Q: What is the target?

A: It is the killer suppression protein HigA from the FCB group of bacteria, possibly just one domain of it. The binder is a nanobody. Every structure and binding effect discussed here is a computer prediction, with nothing measured.

Q: Here is the target sequence: MKITYKNKKLEKSLTDDKELIKTYGELAKKIKQRVKELTEADSLLVISQLPALRLHPYKGNRIGEWSIDIKENWRIIFEIAQDPIPKQDGGGVNLLLITAIEVVSVEDPH

And here is the starting nanobody: QVQLQESGGGLVQAGGSLRLSCAASGSISNIKFMGWYRQAPGKQREFVAISSKTMTVHAGSVKGRFTISRDNAKNTVYLQMNSLEPEDTAVYYCNVVWEDRQYWGQGTQVTVSA

Modelled complex:
């Protein structure tokens, strides 16, 4: 998919190997794997078929944000970078047609 | 416009095999995705398999039993279904993505008896 980043600092932390290791330490290898999986997937549907990633949308005050797992409680948070957002009949997001995302954060909720 | 013609459905005993075909026609070039979805009675339509130019993906429930393949010269997608189970009983729909739009076939019935 086409991957953009909310800001340059976040982009460097996820795409520059030195900054990735400096920022995330022991998580760097798994984060690099997750970014590669996002980049190589032809659509978000491919990501939904990777059980370890536990792809899901957020609700409530974080509506519009999506999550994939890195390791343990660590997550990559992103938004769909398409407007209008492709929908299936009945109003749900059409994962097959999602081909561009914007990474918003890397988080440990604890 | 894209027109889809499915074939190959039918009645088969558990453990048997079927091969589904779907031909896409019309003034089309460079189809992005070709694939298969299915819908059992009283259930939502679910993903089965998808093929792009570079990759194939199968739903976990059919992985190792079903194989998607694609003939780009004929704009045709196939689903080889082996080791069929009664739970595979559904209407199977061909799906094509061309110019960022989805197109659907009319569906072909697959019935797997015990």
């Amino acid at each position: 998919m086409k991957i953009t980043y909310k800001n340059k600092k976040l982009e460097k932390s996820l795409t520059d190997d030195k900054e990735l290791i400096k920022t995330y330490g022991e998580l760097a290898k798994k984060i690099k794997q997750r970014v590669k999986e996002l980049t190589e997937a032809d659509s978000l549907l491919v990501i939904s078929q990777l059980p370890a990633l536990r792809l899901h949308p957020y609700k409530g005050n974080r509506i519009g944000e999506w999550s994939i797992d890195i390791k343990e409680n660590w997550r990559i948070i992103f938004e769909i970078a398409q407007d209008p957002i492709p929908k299936q009949d009945g109003g749900g997001v059409n994962l097959l047609l999602i081909t561009a995302i914007e990474v918003v954060s890397v988080e440990d909720p604890h | 416009q894209v027109q889809l013609q499915e074939s190959g459905g039918g009645l088969v005993q558990a453990g048997g095999s079927l091969r589904l075909s779907c031909a896409a026609s019309g003034s089309i070039s460079n189809i992005k995705f070709m694939g298969w979805y299915r819908q059992a009675p009283g259930k939502q339509r679910e993903f089965v398999a998808i093929s792009s130019k570079t990759m194939t993906v199968h739903a976990g429930s059919v992985k190792g039993r079903f194989t998607i393949s694609r003939d780009n010269a004929k704009n045709t997608v196939y689903l080889q279904m082996n080791s069929l189970e009664p739970e595979d009983t559904a209407v199977y729909y061909c799906n094509v993505v061309w110019e960022d739009r989805q197109y659907w076939g009319q569906g072909t019935q697959v019935t797997v008896s015990a």

Numbering each chain sequentially, without an antibody scheme, where is the site?

A: It combines the target's helical residues Glu40, Leu45, Val46, Gln49, Leu96 and Leu97 with its loop residues Ala41, Asp42, Ser43, Asn94 and Thr99. The nanobody approaches it with all three CDRs and with framework residue Phe47, which rests against target Leu45 and Gln49.

Q: The first step is F33P, in the nanobody's CDR1. What happens?

A: The calculation strongly disfavors it. Phe33 lies against target Asp42, Ser43 and Leu96, whereas the proline variant has no reliable docked position. Proline probably cannot fill the space of the phenyl ring, and it also restricts the backbone.

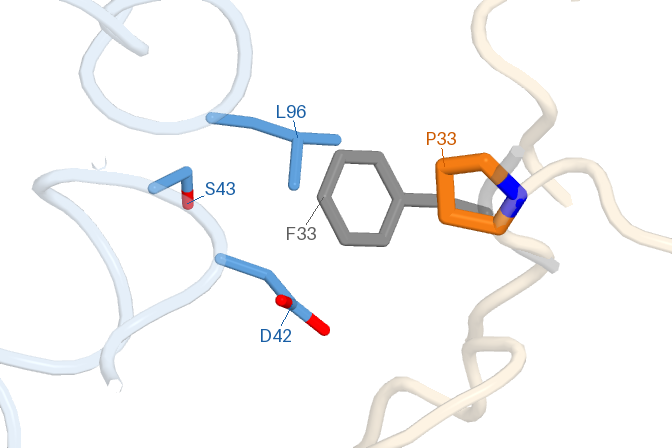
F33P laid onto the earlier design's pose near target Asp42, Ser43 and Leu96, with the old side chain gray, the new one orange and the target's residues blue. In every panel, a dashed line is a polar contact in that particular model; the text counts only contacts that most of the models share.

Q: What about F33Y?

A: Predicted affinity decreases sharply, and again the binding mode is uncertain. Tyrosine adds only a hydroxyl, so the space by target Asp42, Ser43 and Leu96 may offer that group neither room nor a hydrogen-bond partner.

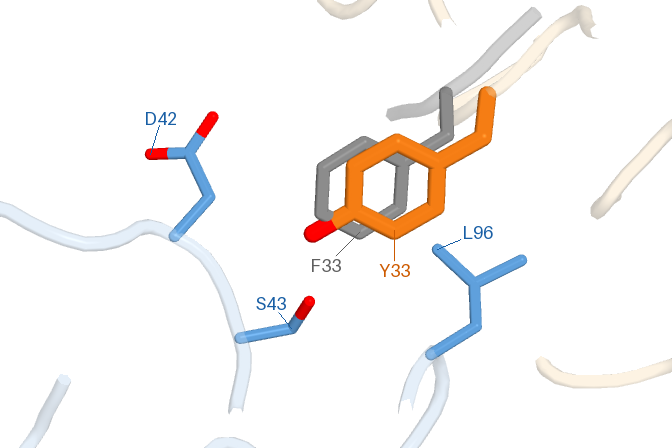
F33Y with target Asp42, Ser43 and Leu96.

Q: And F33W?

A: It is far inferior by the score. No dependable pose replaces the one in which Phe33 meets the target. With proline and both larger aromatics faring badly, the likely requirement is phenylalanine's particular size and shape.

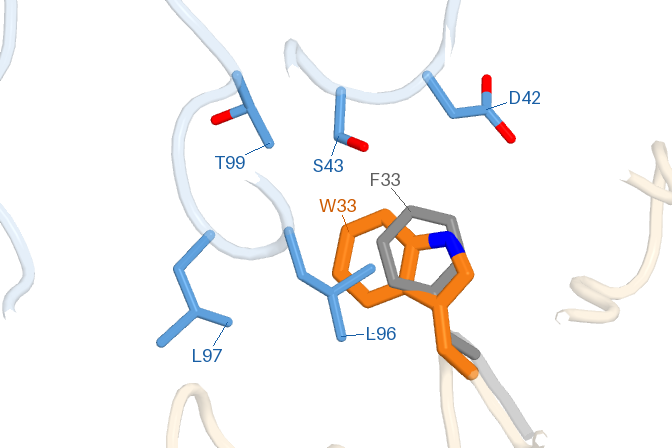
F33W with target Asp42, Ser43, Leu96, Leu97 and Thr99.

Q: How does N95D, at the base of CDR3, fare?

A: Predicted affinity increases, and this becomes the best design so far. The nanobody's Asn95 only grazes target Leu96, and Asp95 does the same, so the contacts do not explain the gain. The edit adds a negative charge while keeping nearly the same shape.

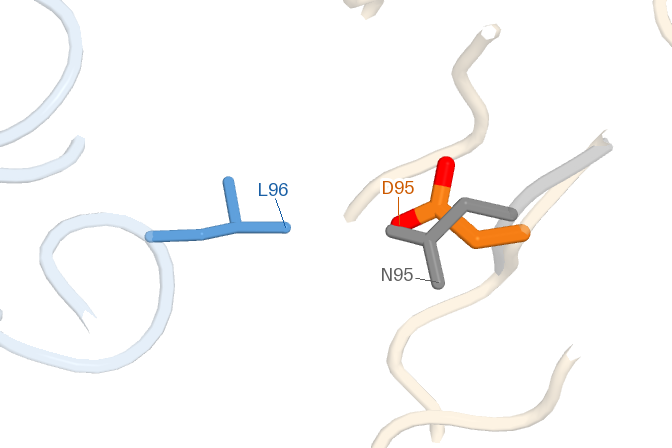
N95D with target Leu96.

Q: With Asp95 carried forward, what does V97D do?

A: It is heavily disfavored by the calculation. The nanobody's Val97, in CDR3, nestles against target Leu96 and Leu97, and with aspartate the complex cannot be placed with confidence. Burying a carboxylate against leucines would strip away its water and offer nothing in return, a plausible cause.

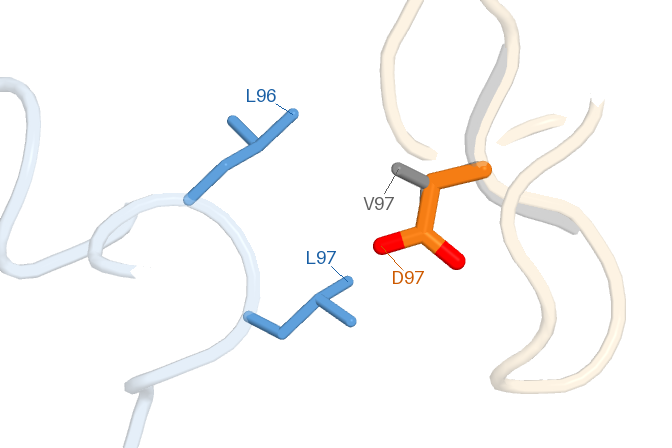
V97D laid onto the earlier design's pose, with target Leu96 and Leu97.

Q: What follows from T56P in CDR2?

A: Predicted affinity decreases. Neither threonine nor proline keeps a steady contact with the target, but the neighboring Met55 of the nanobody loses its hold on target Asp42 and Val46. Proline's rigid backbone may reshape the loop enough to pull that methionine away.

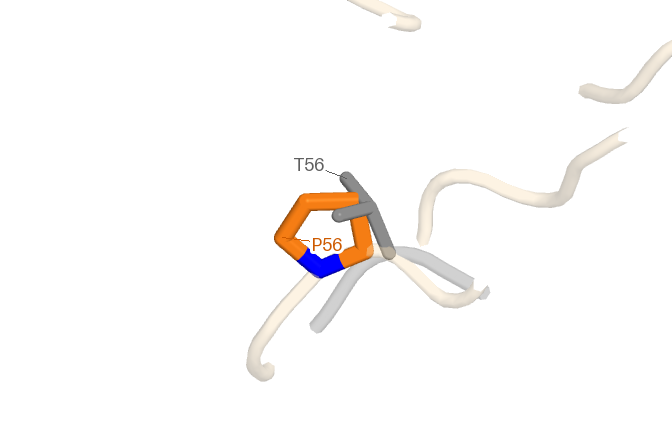
T56P, with no target residue close enough to be drawn.

Q: The next step is Q102Y, in CDR3.

A: By the score, it is greatly inferior to the best design so far. The nanobody's Gln102 hydrogen-bonds to target Asn94, while the tyrosine variant yields no trustworthy pose. A bulky, stiff ring may be unable to reproduce the pairing that a flexible amide makes.

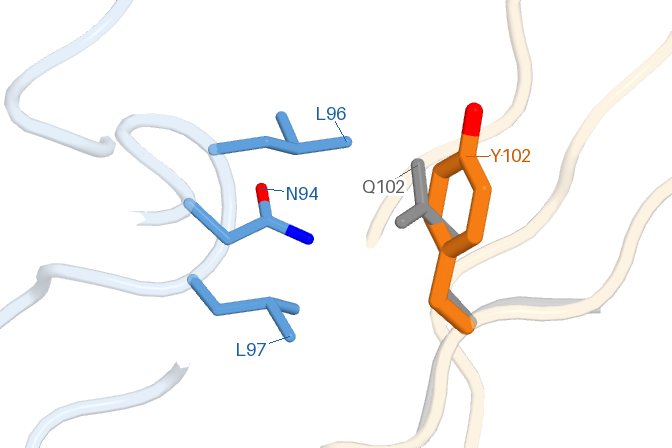
Q102Y laid onto the earlier design's pose, with target Asn94, Leu96 and Leu97.

Q: And Q102E at the same position?

A: There is a large decrease in predicted affinity. Glu102 still hydrogen-bonds to target Asn94, so the contacts alone do not account for it. Charge near the target's leucines may be costly, or the amide's ability to donate a hydrogen bond may matter. Together with tyrosine, this suggests a preference for a slim, neutral, polar side chain.

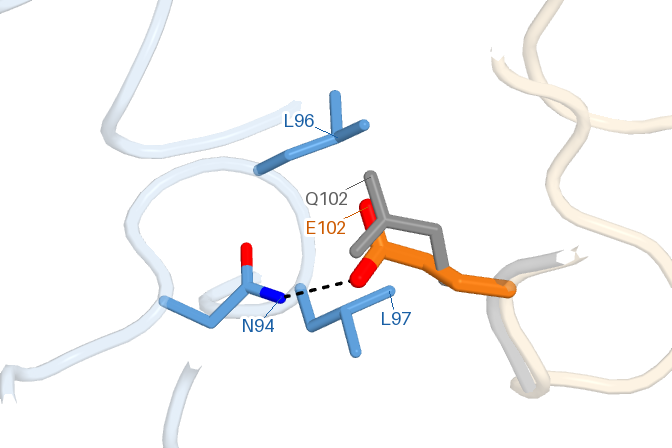
Q102E with target Asn94, Leu96 and Leu97.

Q: What about D100I, also in CDR3?

A: The calculation disfavors it. The nanobody's Asp100 hardly reaches target Leu97, and isoleucine does no more. The cause is unclear from the contacts, though a hydrophobic side chain left mostly in water would have little to gain.

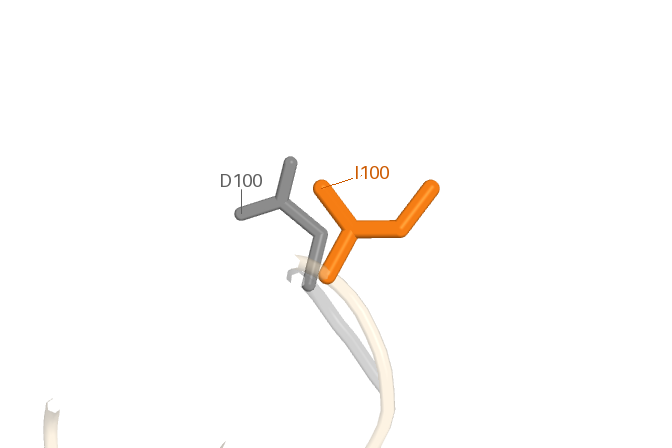
D100I, with no target residue near enough to be drawn.

Q: Back in CDR2, how does V57E come out?

A: Predicted affinity decreases steeply. The nanobody's Val57 sits against target Val46 and Gln49, whereas glutamate keeps Gln49 and gives up Val46. A long, charged side chain seems a poor substitute for a compact nonpolar one beside that valine.

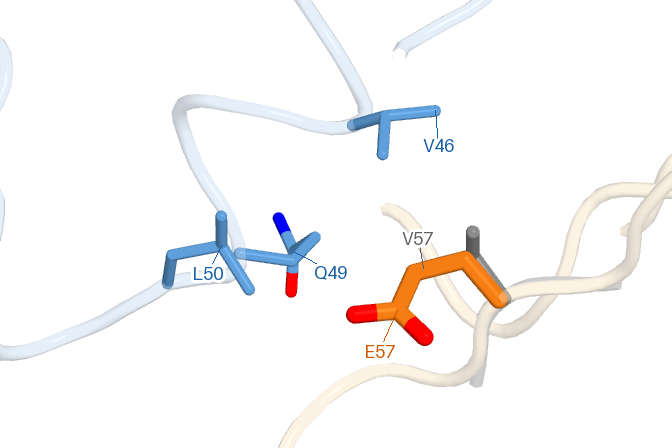
V57E with target Val46, Gln49 and Leu50.

Q: What does I50L do in that CDR?

A: It is superior by the score and becomes the best design so far. In the preceding design, the nanobody's Ile50 touches target Leu45 and Leu96, while Leu50 retains only Leu96. The gain therefore does not come with any added contact. Leucine branches farther from the backbone and may settle more comfortably while staying hydrophobic.

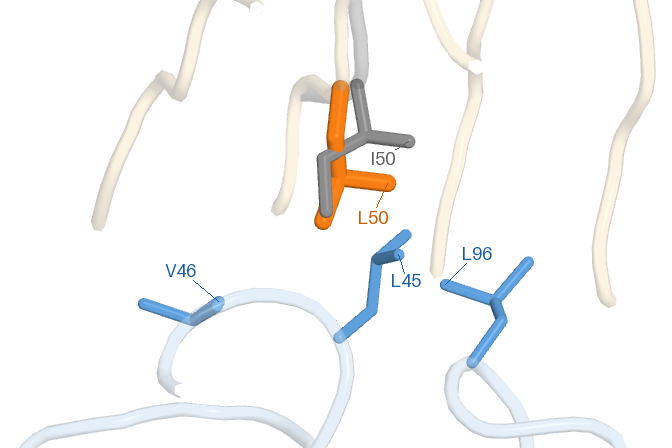
I50L with target Leu45, Val46 and Leu96.

Q: The nanobody now carries Asp95 and Leu50. What about V57L?

A: This edit decreases predicted affinity. Leucine meets target Val46 and Gln49 just as valine does, so no lost partner explains it. Both replacements tried here are longer than valine, which suggests that a short side chain fits best.

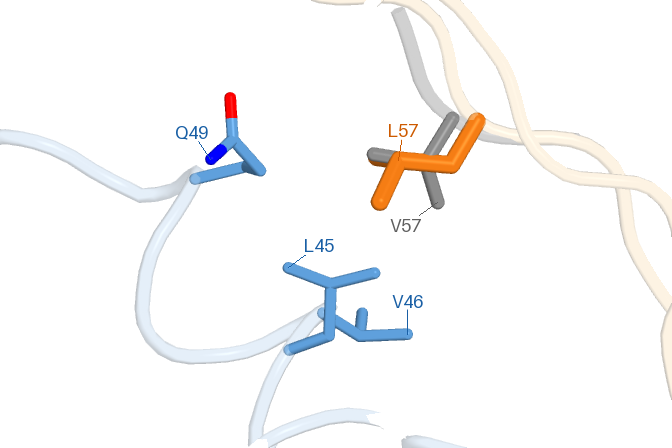
V57L with target Leu45, Val46 and Gln49.

Q: How does T54W in CDR2 compare?

A: It is inferior by the score. The nanobody's Thr54 hydrogen-bonds to target Asp42, while tryptophan merely brushes that residue. A small hydroxyl is a natural partner for a carboxylate, and the large ring apparently cannot make up for its loss.

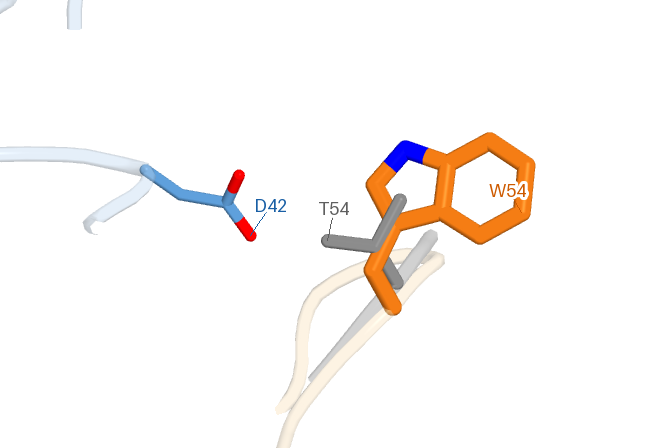
T54W with target Asp42.

Q: And M55F, next door?

A: The calculation disfavors it by a wide margin. Phenylalanine keeps methionine's contacts with target Asp42 and Val46, but the nanobody's Val57 loses touch with Val46. Methionine can bend to follow a surface, whereas the rigid ring may hold the neighboring part of CDR2 away.

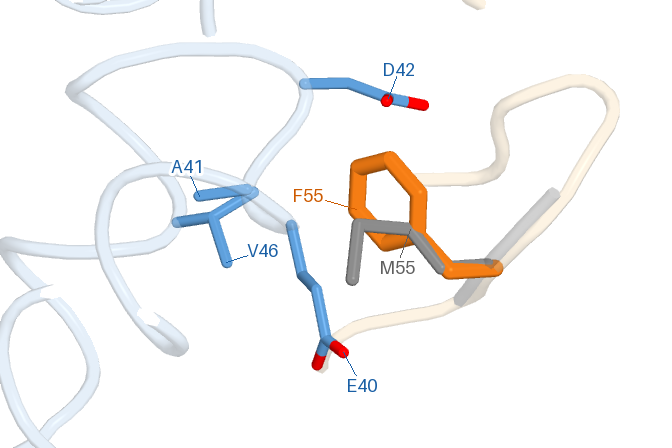
M55F with target Glu40, Ala41, Asp42 and Val46.

Q: What happens with S52I, also in CDR2?

A: Predicted affinity decreases greatly. The nanobody's Ser52 both touches and hydrogen-bonds to target Asp42, and isoleucine keeps only the touch. Nanobody Thr54 also loses its hydrogen bond to Asp42, and Met55 its contact with it, although Lys32 moves against it. The bulkier, nonpolar side chain probably disrupts the whole arrangement around this carboxylate.

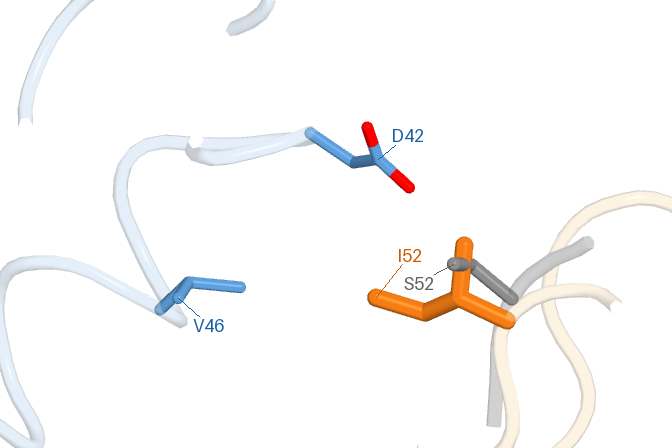
S52I with target Asp42 and Val46.

Q: What about A59H, farther along CDR2?

A: Predicted affinity is essentially unchanged, and the edit is not kept. Alanine and histidine each make only glancing contact with target Gln49. This position seems to lie at the rim, where a larger side chain has room but little to do.

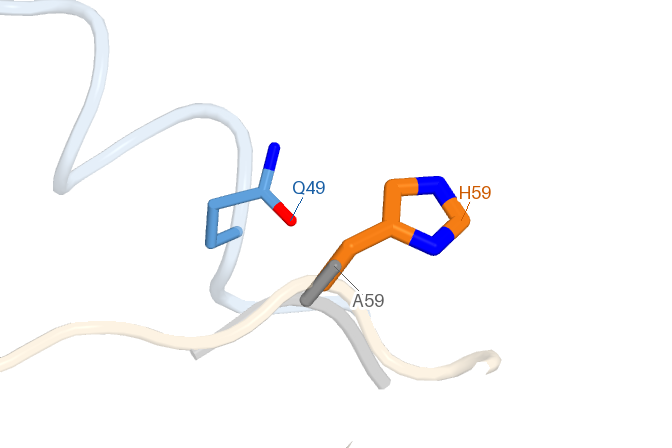
A59H with target Gln49.

Q: Returning to CDR3, what does D95Q do?

A: It is far inferior by the score to the best design so far. Like aspartate, glutamine scarcely touches target Leu96. Elsewhere, nanobody Gln102 gains contact with target Leu97, while Phe33 loses target Ser43. The longer side chain may nudge its neighbors out of place. Since aspartate also outperforms asparagine, both short length and negative charge may help, probably indirectly.

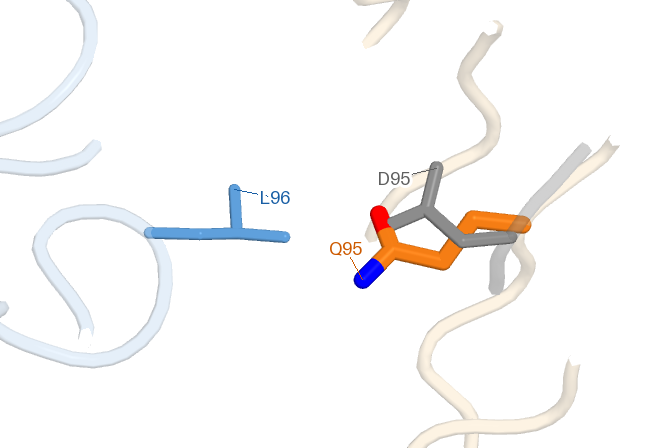
D95Q with target Leu96.

Q: Which design is best overall?

A: The one carrying N95D and I50L. It is far superior to the start by the score, and its interface is predicted with confidence.

Its sequence is: QVQLQESGGGLVQAGGSLRLSCAASGSISNIKFMGWYRQAPGKQREFVALSSKTMTVHAGSVKGRFTISRDNAKNTVYLQMNSLEPEDTAVYYCDVVWEDRQYWGQGTQVTVSA

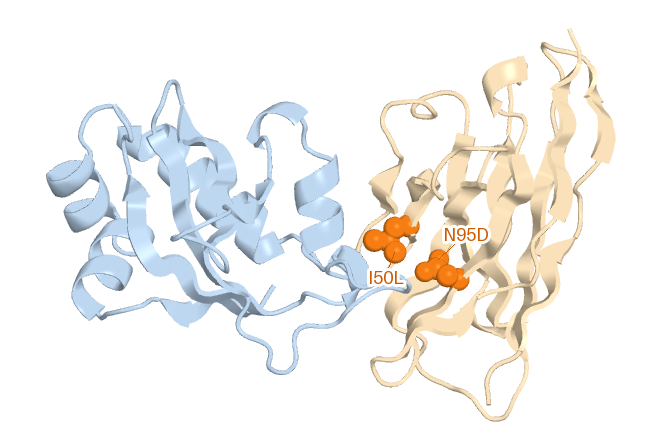
The whole final complex, with the target pale blue, the nanobody pale orange and the side chains that differ from the start as orange spheres.

Q: So what does this target want from a binder?

A: The predictions favor closely fitted nonpolar side chains, supported by well-placed hydrogen bonds. Target Leu96 is covered by the nanobody's Phe33, Leu50 and Val97, with Val97 also reaching target Leu97. Flexible Met55 and compact Val57 cover target Val46. Framework Phe47 meets target Leu45 and Gln49, although no edit tests it.

On the polar side, the calculation favors the small hydroxyls of nanobody Ser52 and Thr54 against target Asp42, and the neutral amide of Gln102 against target Asn94. It also prefers aspartate at nanobody positions 95 and 100 over the alternatives tried, despite little direct contact.

In the nanobody, the predictions argue against negative charge at 57, 97 or 102, extra bulk at 33, 52, 54, 55, 57, 95 or 102, and proline at 33 or 56. The favored edits both keep side-chain size nearly constant, which suggests that this site rewards fine adjustments of shape and charge more than added bulk.